# A Helical Minibinder on the Copper Chaperone PCu(A)C

The surface that this binder covers on PCu(A)C, a copper chaperone from Alphaproteobacteria, consists of β-strands and their flanking loops. The target sequence, which may represent a single domain, is: MRRPLFLSALLAAAAPLLAAPPPPVSPGWDRTKPHASAAWVRLNPVPGRPSAGYLTLTGGGQPDRLTGATAPGVRIELHSMSMAGGVMKMEKLDALPLPAGATAAFAPGGKHLMIFGLTAGAKSLPITLVFASGAKVTVPAEVRAAGGDQASHH

The binder has 69 residues and three helices, and starts as: MLEKLKELKEKAKENKGIYDEEKVEKIKKEFKIIREEIKKNPDEYNSEEFLNVITDLIILLWEFEREKQ

All structures and binding outcomes here are computational predictions, not measurements. Each variant is made from the current lead, the best design so far, and compared with it. Edited residues always belong to the binder.

## Helix 3 and the target's arginines

The first variant changes Glu63 to Ser and Glu67 to Asp, late in helix 3, and the modelled interaction gets stronger. The starting design cannot be placed reliably on the target. Now Ser63 hydrogen-bonds to target Arg49 and rests against target Pro50, while Asp67 forms a salt bridge with the same arginine. Shorter polar side chains may fit this loop better, though neither edit is tested alone. Both are kept.

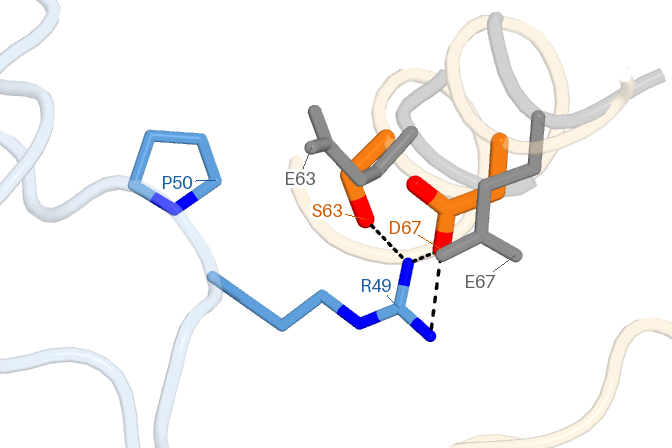
Glu63 to Ser and Glu67 to Asp beside target Arg49 and Pro50, with old side chains gray, new ones orange and target residues blue. Each close-up shows one of several predicted models, with close polar atoms joined by dashes; the text counts only contacts that most of the models share.

Asn52 to Leu, early in helix 3, is expected to help and is carried forward. Asparagine touches only target Arg42, whereas leucine also reaches target Trp40 and Pro108. Their rings probably favor a nonpolar partner over an amide.

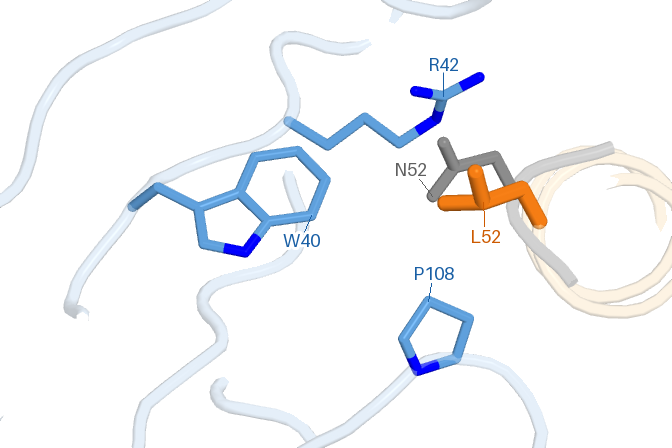
Asn52 to Leu beside target Trp40, Arg42 and Pro108.

## The loops around the site

With Lys39 to Ile in helix 2 and Pro42 to Leu in the following loop, the modelled interaction gets much weaker. In the current lead, Lys39 lies against target Gly86 and Pro42 makes no lasting contact; the variant has no dependable placement at all. Losing proline might disturb the turn between helices, but either edit could be responsible. Both are discarded.

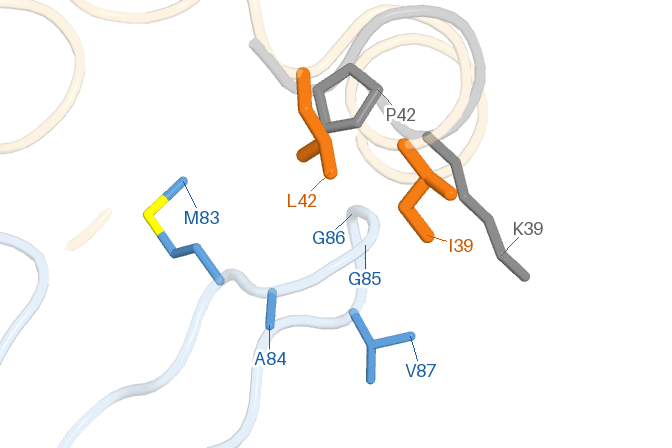
Lys39 to Ile and Pro42 to Leu, overlaid on the earlier design's pose, near target Met83 through Val87.

Lys16 to Val, in the binder's first loop, is expected to hurt and is dropped. Valine settles against target Val46, which lysine only grazes. Meanwhile, packing against target Arg49 passes from binder Leu60 to Ser63, a rearrangement that may cost more than the new contact supplies.

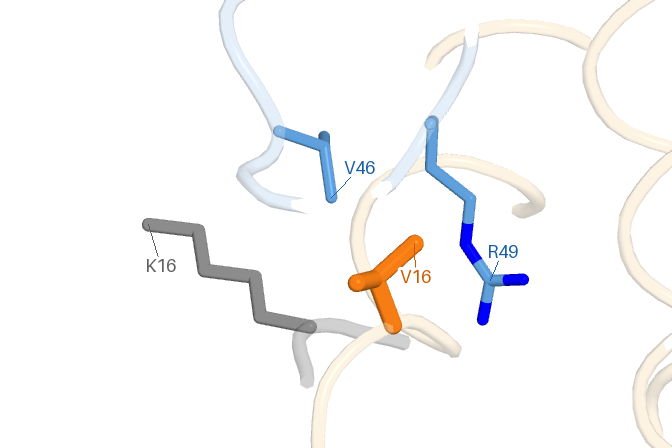
Lys16 to Val near target Val46 and Arg49.

Changing Phe64 to Tyr in helix 3 strengthens the modelled interaction, and tyrosine stays. Both rings lie against target Arg49, so the contacts do not explain the gain. The hydroxyl may simply suit this polar neighborhood.

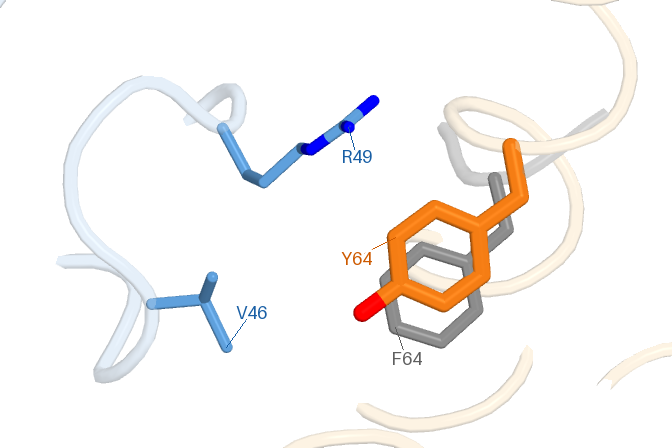
Phe64 to Tyr near target Val46 and Arg49.

The pairing of Lys39 to Glu with Ile54 to Phe, in helix 3, is expected to hurt. Position 39 trades target Gly86 for Met83, and the phenylalanine adds target Met81 to isoleucine's contact with Met88. Elsewhere, binder Arg66 leaves target Phe116, and binder Glu10 approaches the similarly charged target Asp149. These distant changes suggest a less favorable seating of the whole binder. Neither edit is retained.

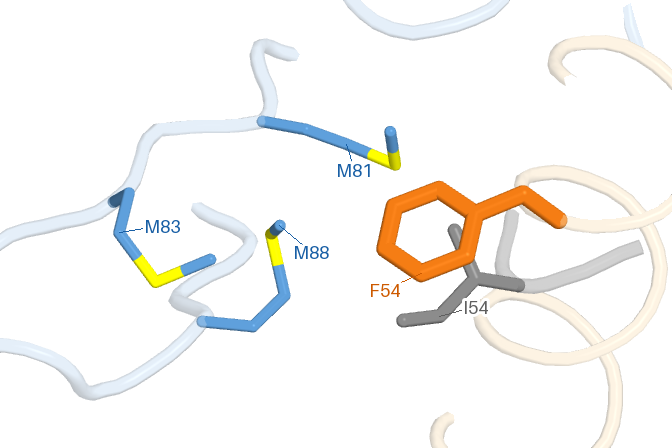
Ile54 to Phe beside target Met81, Met83 and Met88.

Arg35 to Val in helix 2, together with Asp56 to Gln in helix 3, makes the modelled interaction far weaker, and the current lead stands. Beforehand, Arg35 touches target Met88 and Asp56 forms a salt bridge with target Arg42; afterward, the binder's position is uncertain. Loss of that charge pair is a plausible cause, though this variant does not isolate it.

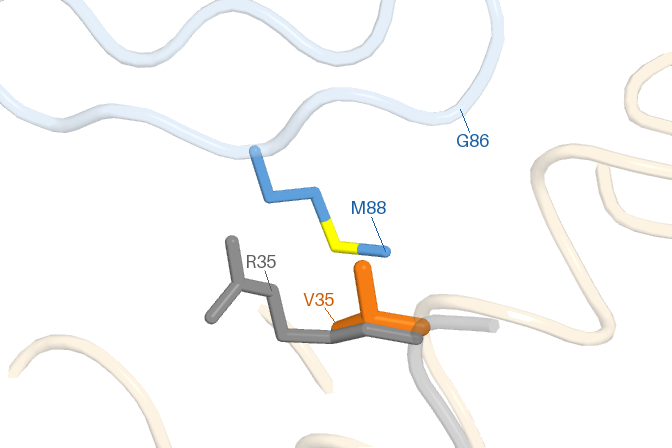
Arg35 to Val, overlaid on the earlier design's pose, near target Gly86 and Met88.

Lys16 to Val returns, now on a lead containing Tyr64, and is expected to hurt substantially. A glancing contact with target Val46 again becomes closer packing, which does not account for the penalty. Lysine remains.

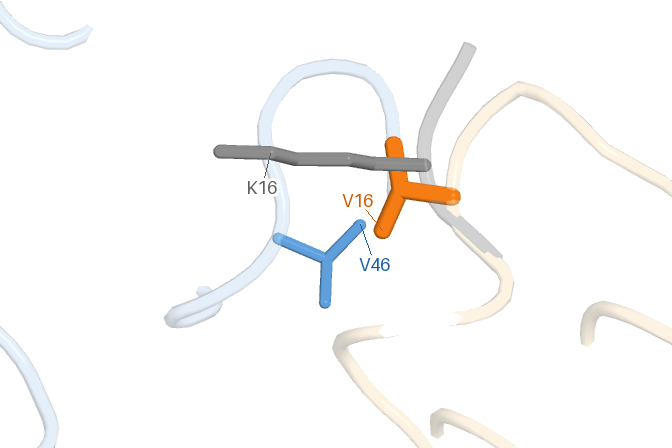
Lys16 to Val beside target Val46.

## The strand face and the methionine-rich loop

When Pro42 to Ala accompanies Arg66 to Ile, the modelled interaction gets weaker, and neither is kept. Binder position 42 has no persistent contact in either form. Arg66, near the end of helix 3, pairs with target Glu77 and leans on target Phe116, despite the nearby positive charge of target Arg75. Isoleucine loses these contacts, and binder Ile58 also parts from target Met90. Arginine's reach and charge probably matter here, although the loop edit may contribute.

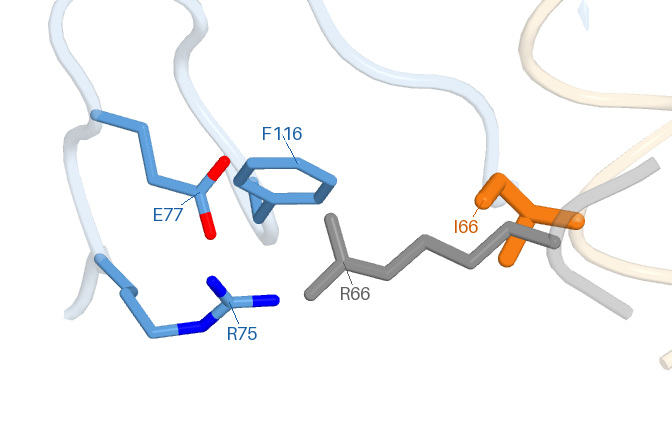
Arg66 to Ile near target Arg75, Glu77 and Phe116.

Phe50 to Tyr, early in helix 3, leaves the modelled interaction essentially unchanged. Neither ring consistently engages the target, so the added hydroxyl has no evident partner there. The current lead keeps phenylalanine.

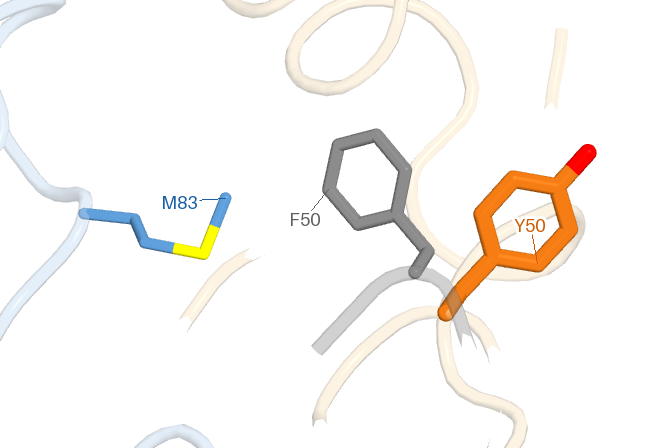
Phe50 to Tyr, shown with target Met83.

Val53 to Thr and Ile58 to Ala, both in helix 3, are together expected to help, and both are adopted. Position 53 makes no regular contact before or after. Ile58 touches target Met81, Met88 and Met90, while alanine in this model keeps only Met88. Helix 2, however, gains contacts: binder Phe31 meets target Met88, binder Arg35 meets target Met83, and binder Lys39 meets target Gly85. A smaller side chain may let this loop settle against helix 2, though threonine's share is unknown.

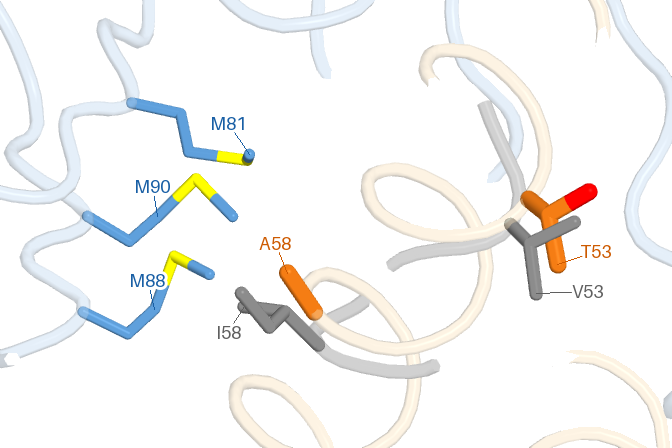
Ile58 to Ala and Val53 to Thr, shown with target Met81, Met88 and Met90.

The modelled interaction gets stronger with Arg35 to Val and Lys39 to Gly, and this variant becomes the current lead. The old side chains hydrogen-bond to the target backbone at Gly86 and Gly85, respectively. Both bonds disappear, but valine preserves contact with target Met83 and Met88 and nestles against target Gly86 and Val87. Glycine only brushes target Gly86. Compact packing seems to suit this largely nonpolar loop. Val35 is evidently acceptable in this setting, which casts more suspicion on its earlier companion, Asp56 to Gln.

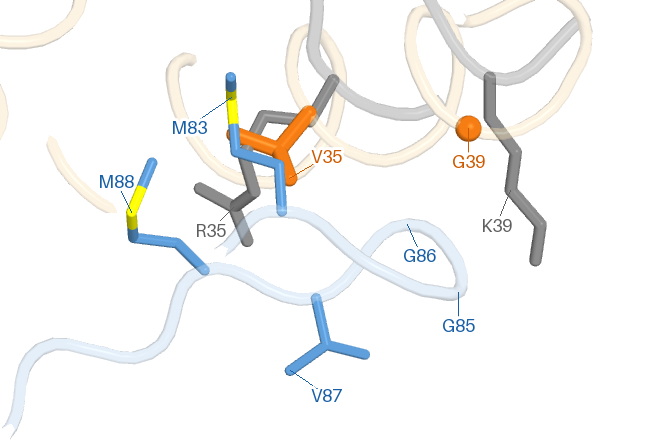
Arg35 to Val and Lys39 to Gly beside target Met83 and Gly85 through Met88.

Combining Gly39 to Glu with Asp56 to Gln is expected to hurt, and the pair is set aside. Glutamate hydrogen-bonds to the backbone of target Gly85 and Gly86. Glutamine replaces the salt bridge to target Arg42 with a hydrogen bond, bonds to the backbone of target Leu43 and touches target Pro45. Binder Lys32 and Ile38 gain loop contacts, but binder Val35, Ile54 and Ala58 lose packing with target Val87, Met83 and Met81, respectively. The added hydrogen bonds apparently do not repay the lost charge pair and nonpolar contacts.

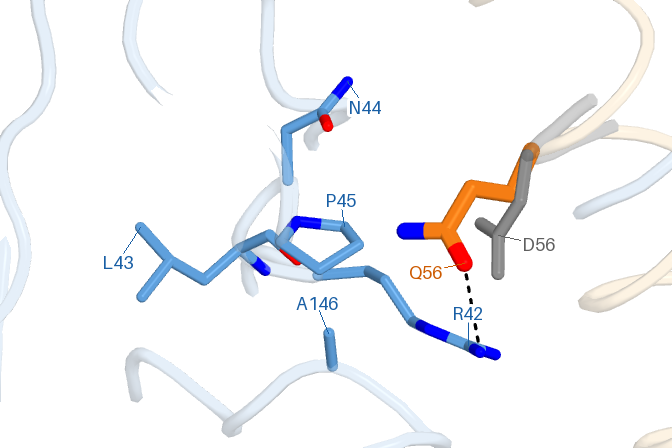
Asp56 to Gln near target Arg42, Leu43, Asn44 and Pro45.

Ile38 to Val, in helix 2, is expected to make little difference and is not adopted. Valine sits against target Met83, which isoleucine only skims, but either branched nonpolar residue appears adequate.

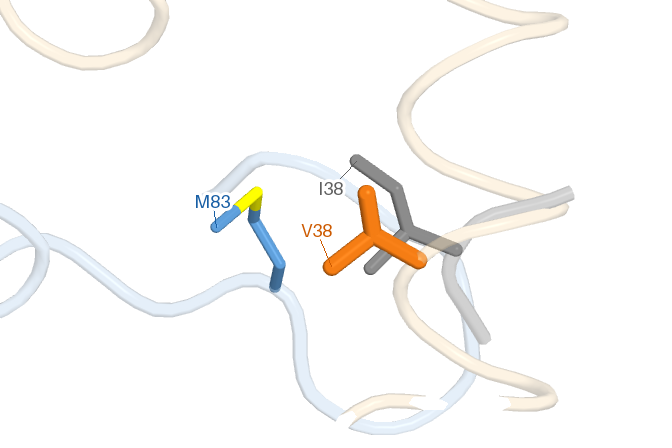
Ile38 to Val beside target Met83.

## Along the contact face of helix 3

Glu36 to Tyr in helix 2, paired with Tyr64 to Glu, weakens the modelled interaction. Position 36 scarcely reaches target Gly86 in either form. Glu64 exchanges ring packing on target Arg49 for a salt bridge, and binder Ser63 loses its backbone hydrogen bond to that arginine. With binder Asp67 already supplying a negative charge, a ring may be more useful here than another acid. The edits are not separated, and both are dropped.

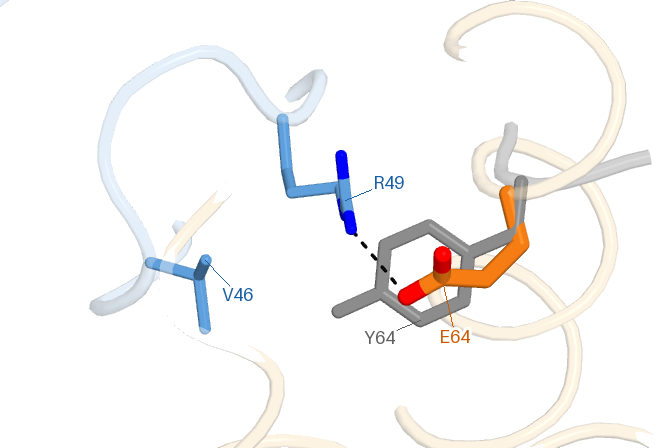
Tyr64 to Glu near target Val46 and Arg49.

Ile59 to Met, midway along helix 3, is expected to hurt. Methionine retains isoleucine's contacts with target His112 and Met114 and extends to target Pro50, Ser51, Ala52 and Met90. Wider contact need not mean better fit: the longer, more flexible chain may crowd the site or cost more to immobilize. Isoleucine stays.

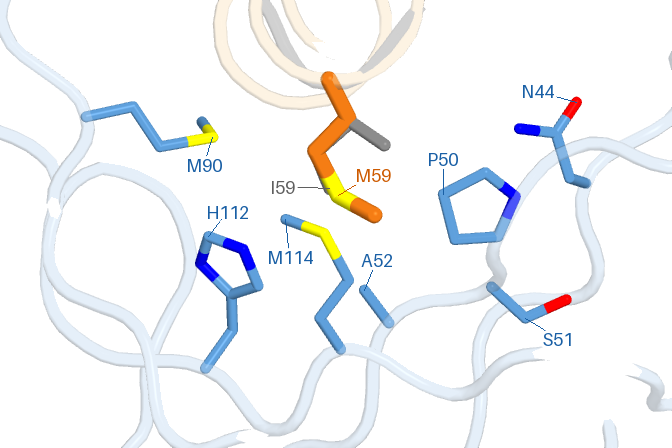
Ile59 to Met among target Pro50, Ser51, Ala52, Met90, His112 and Met114.

With Asp56 to Ile, the modelled interaction gets much weaker, and the edit is rejected. Isoleucine still touches target Arg42 but cannot form the salt bridge. Binder Ala58 loses target Met81, while binder Leu52 gains target Tyr54 and binder Ile59 gains target Pro50 and Met90. This variant isolates position 56 and, consistent with both glutamine variants, suggests that its negative charge is important.

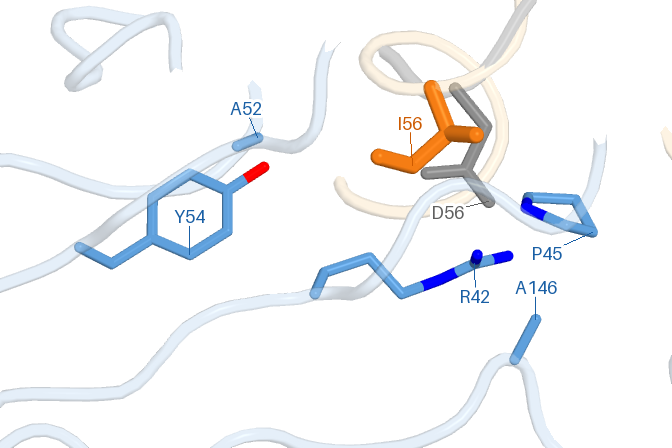
Asp56 to Ile near target Arg42, Pro45, Ala52 and Tyr54.

## The interface as a whole

The best design is the lead established by Arg35 to Val and Lys39 to Gly, which also carries Leu52, Thr53, Ala58, Ser63, Tyr64 and Asp67. Its modelled interaction is far stronger than that of the start, and its interface is predicted with confidence. Its sequence is: MLEKLKELKEKAKENKGIYDEEKVEKIKKEFKIIVEEIGKNPDEYNSEEFLLTITDLAILLWSYERDKQ

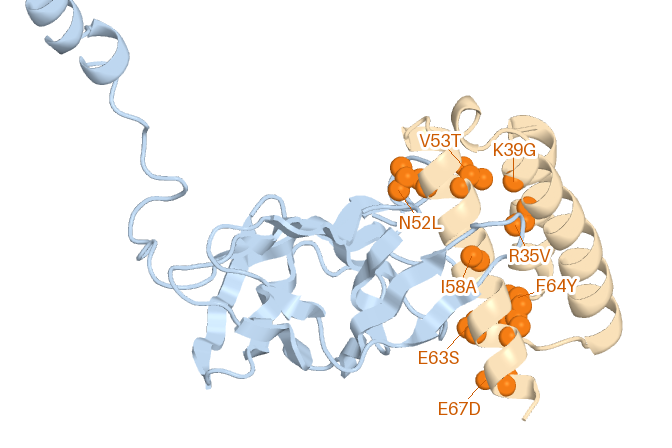
The final complex, with the target pale blue, the binder pale orange and side chains that differ from the start as orange spheres.

The predictions favor a binder whose helix 3 carries most of the interface and complements the target's arginines. Target Arg42 is best served by an acid at binder position 56, with leucine at 52 covering the neighboring rings. Target Arg49 favors a mixed setting: a small hydrogen-bonding residue at binder position 63, tyrosine at 64 and a short acid at 67. Between these sites, binder Ile59 and Trp62 cover the strands around target Met114, while binder Arg66 supplies a positive partner for target Glu77. Against the methionine-rich loop, the favored combinations are compact, with Val35, Gly39 and Ala58 on the binder.

The predictions argue against neutralizing binder Asp56, placing methionine at 59 or placing valine at 16. Less certainly, because the evidence comes from paired edits, they also disfavor replacing binder Pro42 or Arg66, enlarging Ile54, or putting glutamate at 39 or 64. On this surface, they reward matched charge and side-chain size more consistently than added contact.